Side-chain replacements in a minibinder against a DUF2703 protein

The target was a bacterial DUF2703 domain-containing protein.

Target sequence: MRIELLYYPECPSHERALELLRDALALEGIDAPIEVIRIDTQQQAEQYRFVGSPTIRIDGREVQPQPHLPYRLTCRAFLHEDGRLSPLPSLATLRAALRNTHPEGGDEDGNRSIGI

Starting binder sequence: SALRLIRIMEKNNVDFDEKYGYTDDEMIIFIKSFLEHRGIDPALFTREDYRLAVASDRRRKAQ

Predicted complex (target, then binder):
């Protein structure tokens, strides 16, 4: 599993984002390193398809993608389950993204494939 | 004005309650970036606007 945290240092959320992502990994029982990537220039934002800080990718899939946003050195917002906007994804959103390598919900070869 | 900015934040369900643990300075940075995405000059948003927005949001939630 490949985990990437992309951030812009002028947005104050990336340390909390890193801690939250570590908590989600621990709760899901996943032992994987987090690649932390600093985005400093507009050229880097375009190269990494960075719409704002933080951007989290799991196996190349962006957590809560916002494809209508331009690539920019800025903060971004995440939608939480209660309909509120936050500078960070919810823990539940991160855990679901870690379980869902597609198809989602951890249904695939989860515990069911052990027997038959 | 501050009233227009408050309506925009409420329409987008921005929550000013402290359960996220951000300081006022951190929240102001986040809000300015959100306004910028909406095409609003972030310089129009002041610390007084922030205080008014927080007070308005708390009053709405107390109902």
């Amino acid at each position: 599993m490949r985990i990437e945290l992309l951030y812009y240092p002028e947005c104050p959320s990336h340390e909390r984002a890193l801690e939250l992502l570590r908590d989600a990994l621990a709760l899901e029982g996943i032992d994987a390193p987090i690649e932390v990537i600093r985005i400093d220039t507009q050229q880097q934002a375009e190269q990494y398809r960075f719409v704002g800080s933080p951007t989290i990718r799991i196996d190349g899939r962006e957590v809560q993608p916002q494809p209508h946003l331009p690539y920019r050195l800025t903060c971004r917002a995440f939608l939480h389950e209660d309909g509120r906007l936050s500078p960070l994804p919810s823990l539940a959103t991160l855990r679901a993204a870690l379980r869902n390598t597609h198809p989602e919900g951890g249904d695939e070869d989860g515990n069911r494939s052990i027997g038959i | 004005s501050a009233l227009r900015l408050i309506r925009i934040m409420e329409k987008n369900n921005v929550d000013f309650d402290e359960k996220y643990g951000y300081t006022d300075d951190e929240m102001i940075i986040f809000i300015k970036s959100f306004l910028e995405h909406r095409g609003i000059d972030p310089a129009l948003f002041t610390r007084e606007d922030y205080r008014l927005a927080v007070a308005s949001d708390r009053r709405r939630k107390a109902q």

All structures and binding changes described here were predicted by computation, and none was measured.

The first mutant was E26V+F30H+S33N, in the binder's second helix. E26 had touched target P12 and formed a salt bridge with target R16, F30 had rested on target A77, S86 and P87, and S33 on target C75. Predicted target engagement was reduced relative to the start. No reliable binding pose emerged, possibly because a charge pair and a nonpolar contact were disturbed together.

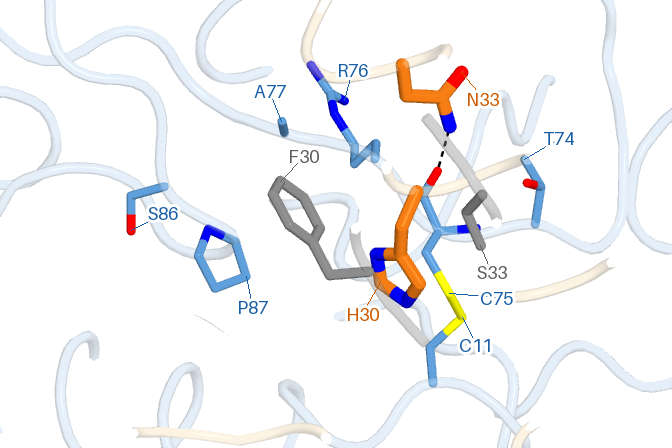
F30H+S33N (old side chains gray, new ones orange) with target C11, T74, C75, R76, A77, S86 and P87 in blue. Throughout, dashed lines are the polar contacts of just the one model drawn; only those that persist from model to model count as bonds in the text.

Y22V+E26D+F30Y revisited two of those positions and shortened the binder's loop residue Y22, which had lain against target S13, R16, P87 and L88. Computed affinity decreased from that of the starting design. The binder's placement was uncertain, and no single replacement could be blamed.

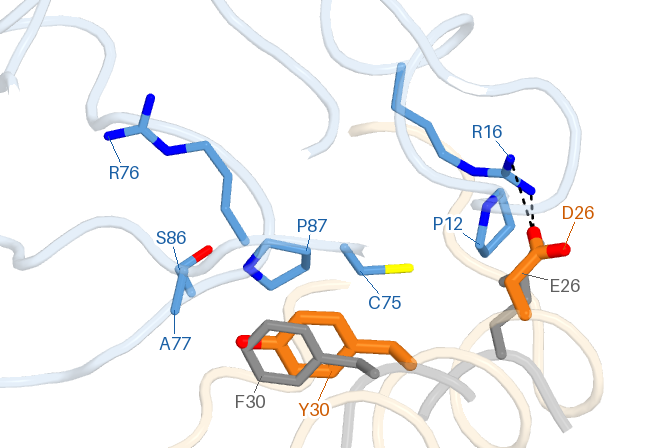
E26D+F30Y with target P12, R16, C75, R76, A77, S86 and P87.

In D15P+K19G+F30I, the F30 ring was replaced along with two binder loop residues: D15, salt-bridged to target R84, and K19, which had no lasting partner. For this mutant, predicted affinity fell. Its contacts could not be assigned, but the lost charge, the missing ring or altered loop flexibility could each have contributed.

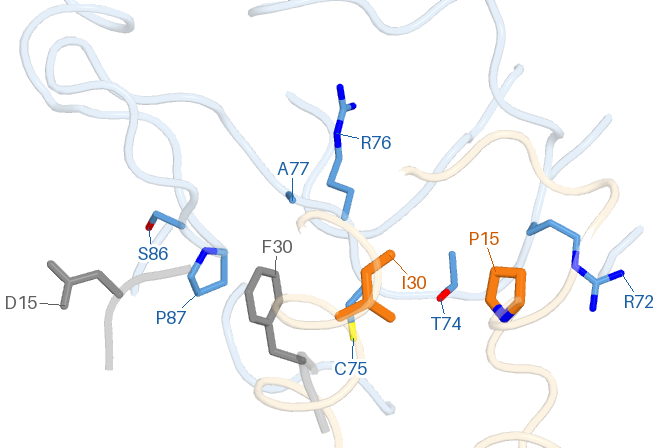
D15P+F30I with target R72, T74, C75, R76, A77, S86 and P87.

D17E lengthened an acidic binder loop residue that made no consistent contact with the target. Modelled engagement was comparable to the start, which remained the best design so far. The glutamate found no partner either, probably explaining the indifference, although binder I29 lost touch with target P12.

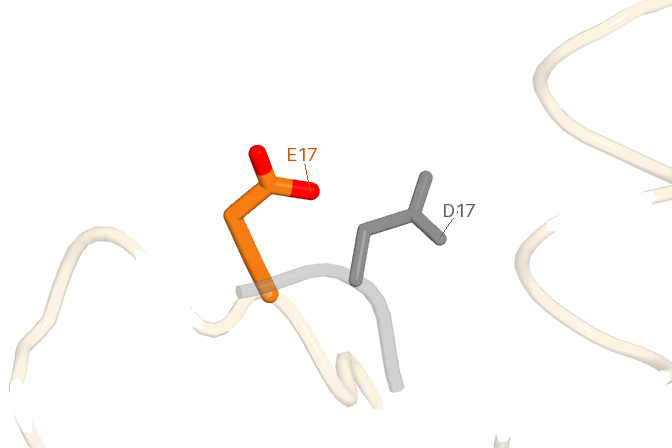
D17E, with no target residue near enough to be drawn.

N13I+Y22D+E26F changed binder Y22 and E26 together with loop residue N13, which had hydrogen-bonded to the backbone of target G83 and L85. Predicted affinity decreased following these replacements. There was no dependable complex to inspect, though stripping target R16 of both its aromatic neighbor and its original salt bridge was a plausible cause.

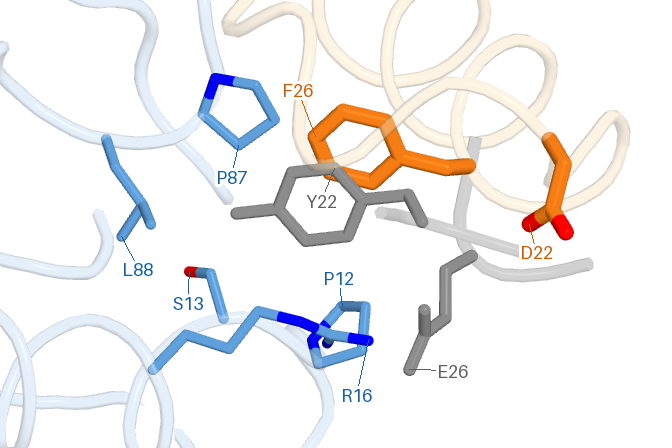
Y22D+E26F, overlaid on the earlier design's pose, with target P12, S13, R16, P87 and L88.

N12H+Y22R+S33N involved binder N12, in the first helix and only grazing target L85, plus Y22 beside target R16 and S33 on target C75. Computed affinity fell far below the start. The binder took up no convincing position, leaving the size of the loss unexplained.

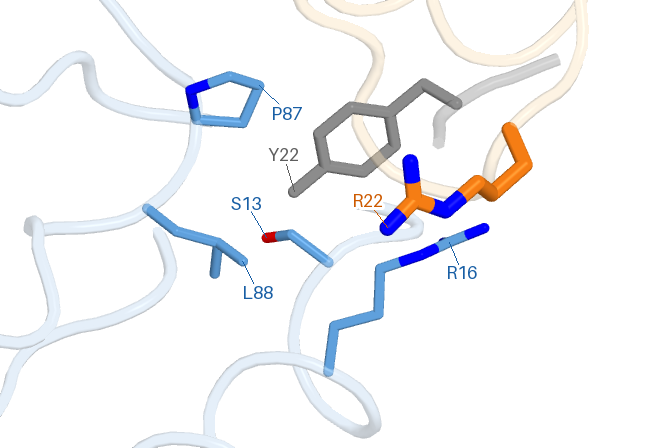
Y22R, overlaid on the earlier design's pose, with target S13, R16, P87 and L88.

K19Q removed a positive charge from a binder loop position with no regular target contact. Predicted engagement was about the same, and it was not kept. Q19 hydrogen-bonded to target R84 and binder F30 touched more of the target, but binder N13 lost its bonds to target G83 and L85. The gains and losses may have cancelled.

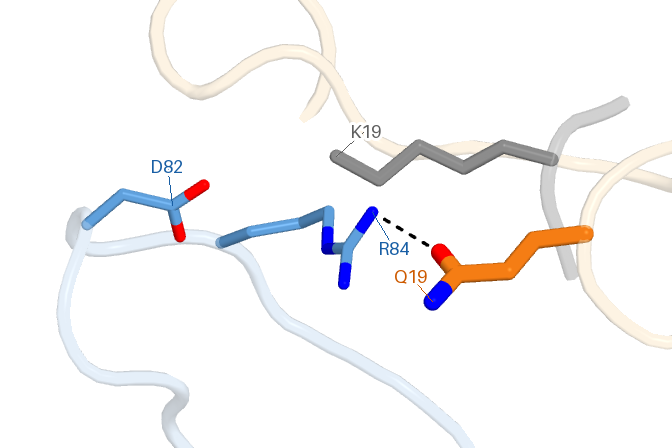
K19Q with target D82 and R84.

S33R put a long, charged side chain in the second helix, where serine had sat against target C75. Modelled affinity decreased relative to the start. No trustworthy pose was found, so a poor fit for arginine there was only an inference.

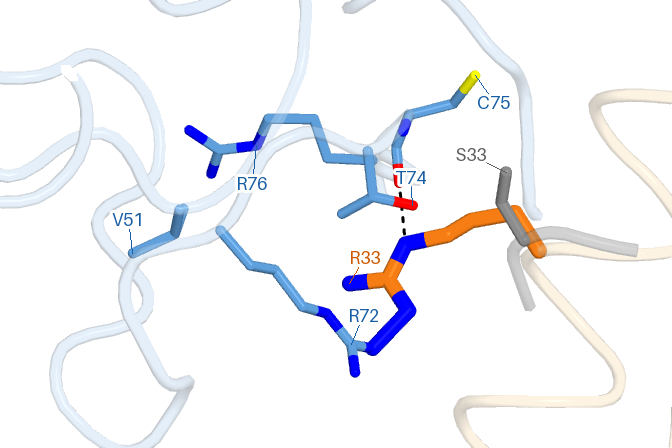
S33R with target V51, R72, T74, C75 and R76.

S33F tried a nonpolar ring at that same contact with target C75. Predicted affinity fell, and the starting design stayed in place. The arrangement was again unresolved; perhaps the site preferred a compact, polar side chain.

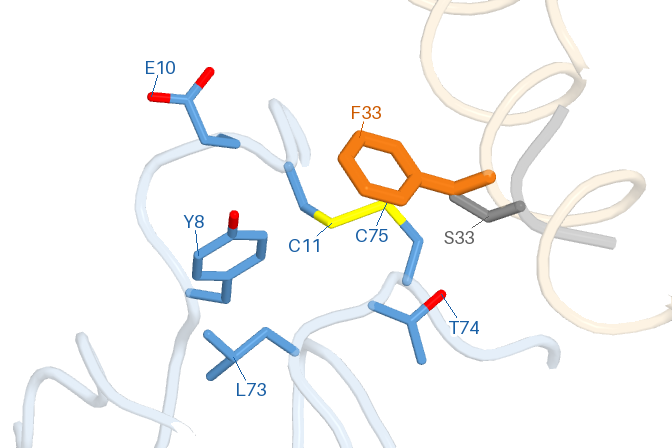
S33F with target Y8, E10, C11, L73, T74 and C75.

F30W enlarged the binder ring lying on target A77, S86 and P87. Predicted engagement improved, making this the best design so far. Tryptophan kept that packing and added a hydrogen bond to the backbone of target R76, a likely source of the gain, since its ring has an NH donor that phenylalanine lacks. Further along the helix, binder S33 bonded to the backbone of target C75, and binder H37 to target T74.

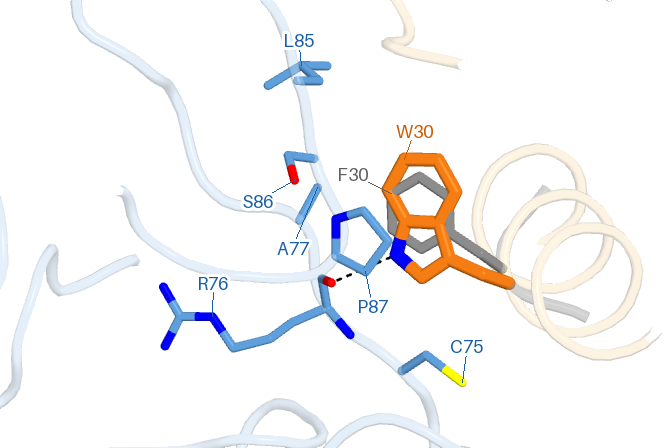
F30W with target C75, R76, A77, L85, S86 and P87.

With W30 carried forward, Y22R+D57L+K61L replaced the tyrosine on target P12, S13, R16 and P87 and two third-helix residues near target R84: D57, its salt-bridge partner, and the like-charged K61. Computed affinity was maintained, and the mutant was set aside. R22 touched target P87 and R16 despite sharing the latter's charge, while neither leucine held a contact. Removing an attraction and a repulsion together may have evened out.

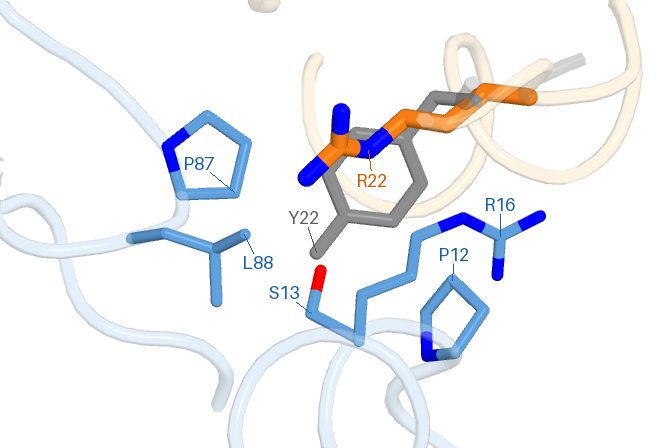
Y22R with target P12, S13, R16, P87 and L88.

D15L+D17E+Y22R combined the same tyrosine replacement with changes to binder D15, paired with target R84, and the unengaged D17. Predicted affinity rose above the F30W design, and all three were carried forward. L15 lay against target R84 and S86 and kept its backbone bond to target L85, R22 hydrogen-bonded to target S13, and E17 remained free. Binder E18 also bonded to target S86, and binder Y20 shifted onto target E19 and L20, so the gain may have come from the loop resettling as a whole.

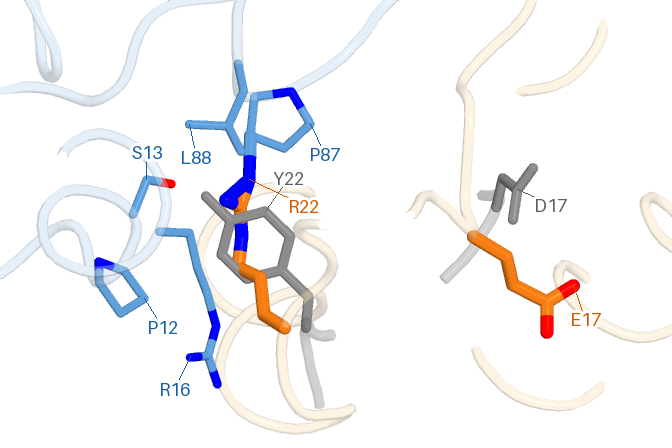
D17E+Y22R with target P12, S13, R16, P87 and L88.

R22Y+H37N+D57Y changed the binder's partners for target S13, T74 and R84, respectively. Modelled engagement improved greatly, and this became the best design so far. The restored Y22 rested on target R16 and P87, while Y57 made no persistent contact. N37, in the second helix, kept the hydrogen bond to target T74 and added one to the backbone of target C75. Its amide, both donor and acceptor, may have suited that loop, though its share of the gain was not isolated.

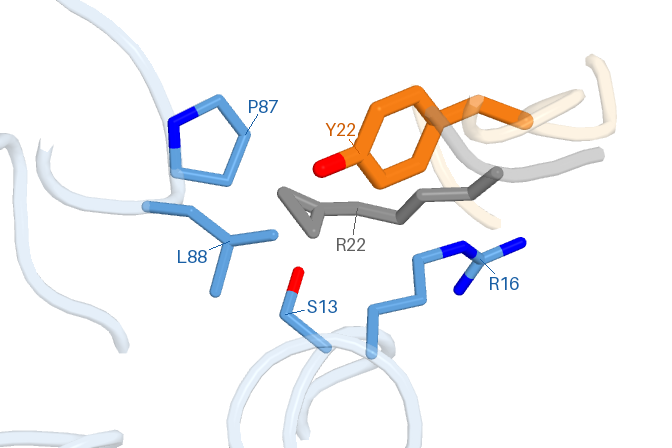
R22Y with target S13, R16, P87 and L88.

S33L placed a branched, nonpolar side chain where the binder's serine met target C75. Predicted affinity decreased sharply against the best design so far. Leucine still touched C75, but binder N37 lost its hydrogen bonds to target T74 and C75, and binder W30 lost contact with target S86. Leucine probably disturbed its neighbors while offering no polar group in return.

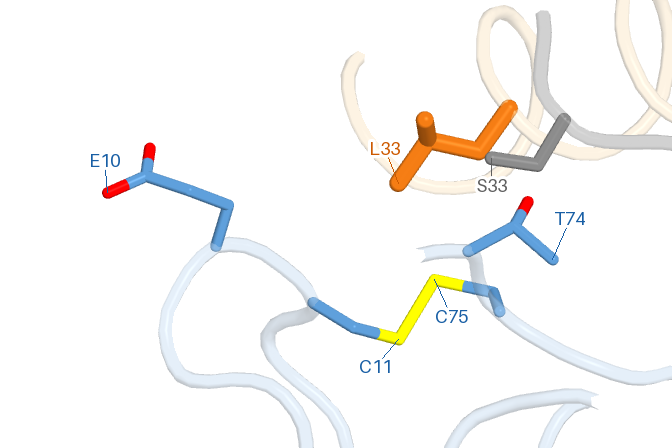
S33L with target E10, C11, T74 and C75.

L15D+W30F+N37H restored three starting residues. L15 had leaned on target R84, W30 had bonded to target R76, and N37 to target T74 and C75. Computed affinity stayed level, so the set was not adopted. D15 regained its salt bridge with target R84, but F30 lacked tryptophan's hydrogen bond, and H37 touched target L69 while binder S33 took over the bonds to target T74 and C75. Opposing effects seemed likely.

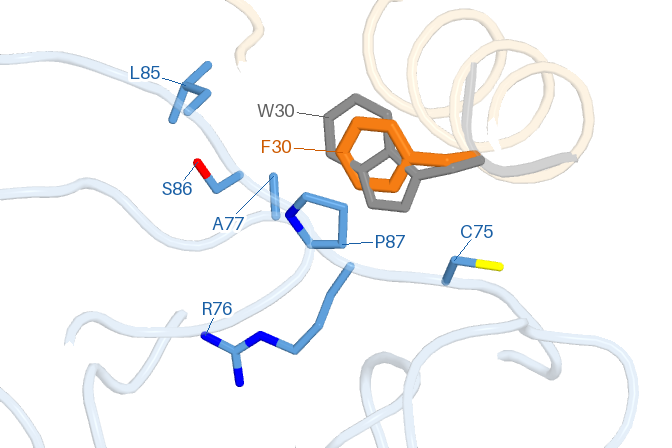
W30F with target C75, R76, A77, L85, S86 and P87.

L15D alone replaced the loop leucine lying against target R84. Predicted engagement improved, and the replacement was kept. Aspartate preserved the packing and the backbone bonds to target L85 and S86 while adding the salt bridge to R84, the probable reason for the gain. Binder Y22 also gained a hydrogen bond to target S13. By comparison, W30F+N37H appeared to have cancelled this benefit in the previous mutant.

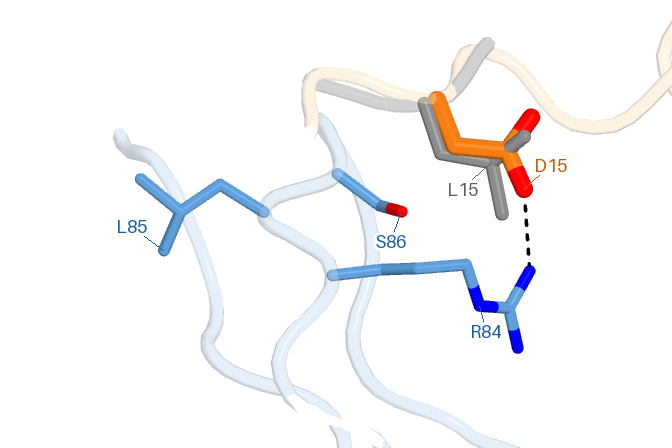
L15D with target R84, L85 and S86.

F16Y+E26Q+F34I altered the binder's loop residue F16 on target P87, along with second-helix E26, paired with target R16, and F34 on target L85. Modelled affinity decreased steeply from the best design so far. No credible pose remained; neutralizing the glutamate or changing either ring could have been responsible.

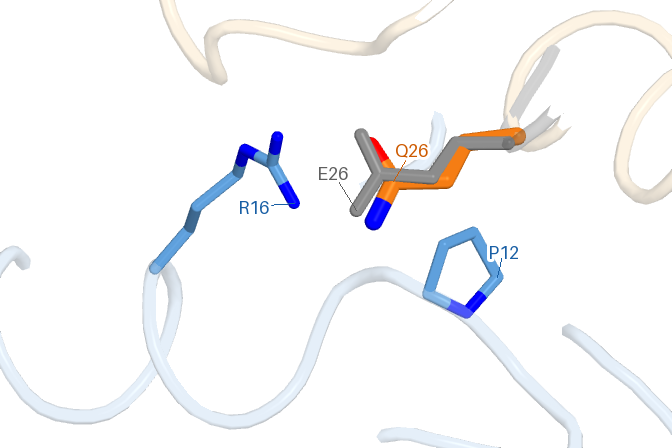
E26Q, overlaid on the earlier design's pose, with target P12 and R16.

Y22M replaced the binder ring that touched target P12, R16 and P87 and hydrogen-bonded to target S13. For this mutant, predicted affinity fell a long way. Methionine reached the same residues but made no hydrogen bond. Tyrosine and arginine had both been able to form one, suggesting that a flat group with polar atoms suited this site better than a flexible nonpolar chain.

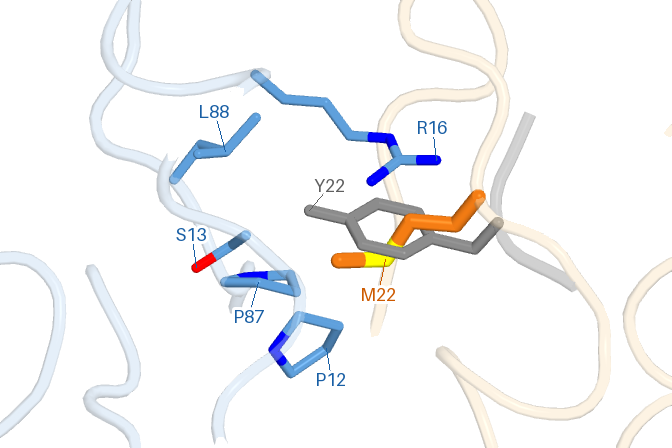
Y22M with target P12, S13, R16, P87 and L88.

S33H introduced a polar ring at the serine's contact with target C75. Computed engagement was comparable to the best design so far, and serine stayed. Histidine touched target T74 and C75 and hydrogen-bonded to T74, which may have compensated for its bulk. Size alone therefore did not explain the earlier losses at this position.

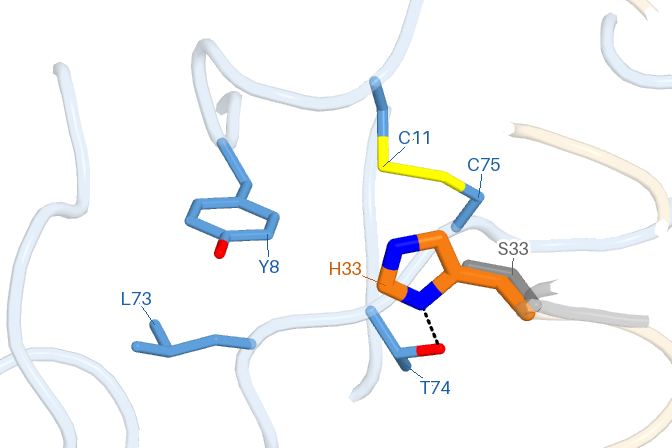
S33H with target Y8, C11, L73, T74 and C75.

The best design overall carried D17E+F30W+H37N+D57Y and was predicted to bind far better than the start, with a confidently modelled interface.

Final binder sequence: SALRLIRIMEKNNVDFEEKYGYTDDEMIIWIKSFLENRGIDPALFTREDYRLAVASYRRRKAQ

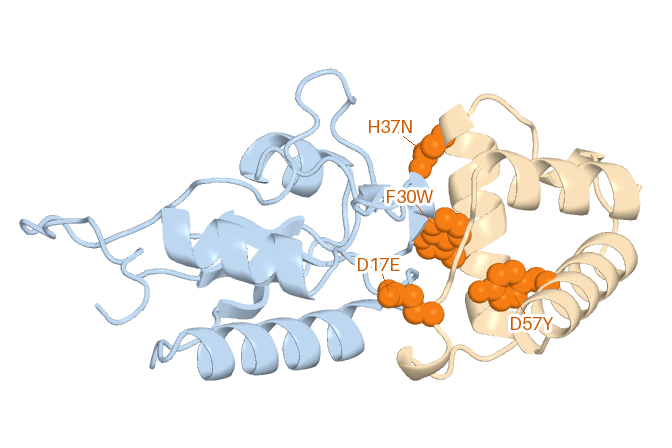
The whole final complex, with the target pale blue, the binder pale orange and side chains that differ from the start as orange spheres.

The predictions favored an interface carried by the binder's loop from N13 to Y22 and its second helix. In the loop, they preferred aspartate over leucine at 15, facing target R84, alongside backbone hydrogen bonds to target L85 and S86. Binder E17 also paired with R84 in the final model, though D17E had been neutral alone. Tyrosine at 22 supplied both packing and a hydrogen bond to target S13; arginine was tolerated there in some combinations, whereas methionine was costly.

In the helix, the clearest preference was tryptophan at 30, covering target A77 and P87 while bonding to the backbone of target R76. Asparagine at 37 bonded to target R72, T74 and C75, glutamate at 26 paired with target R16, and phenylalanines at 16 and 34 covered target P87 and L85, although these positions were only changed in combinations. Binder Y57 had no evident interface role. At 33, the predictions favored serine or histidine, both able to hydrogen-bond to the target's T74 and C75 loop, and argued against leucine, phenylalanine or arginine.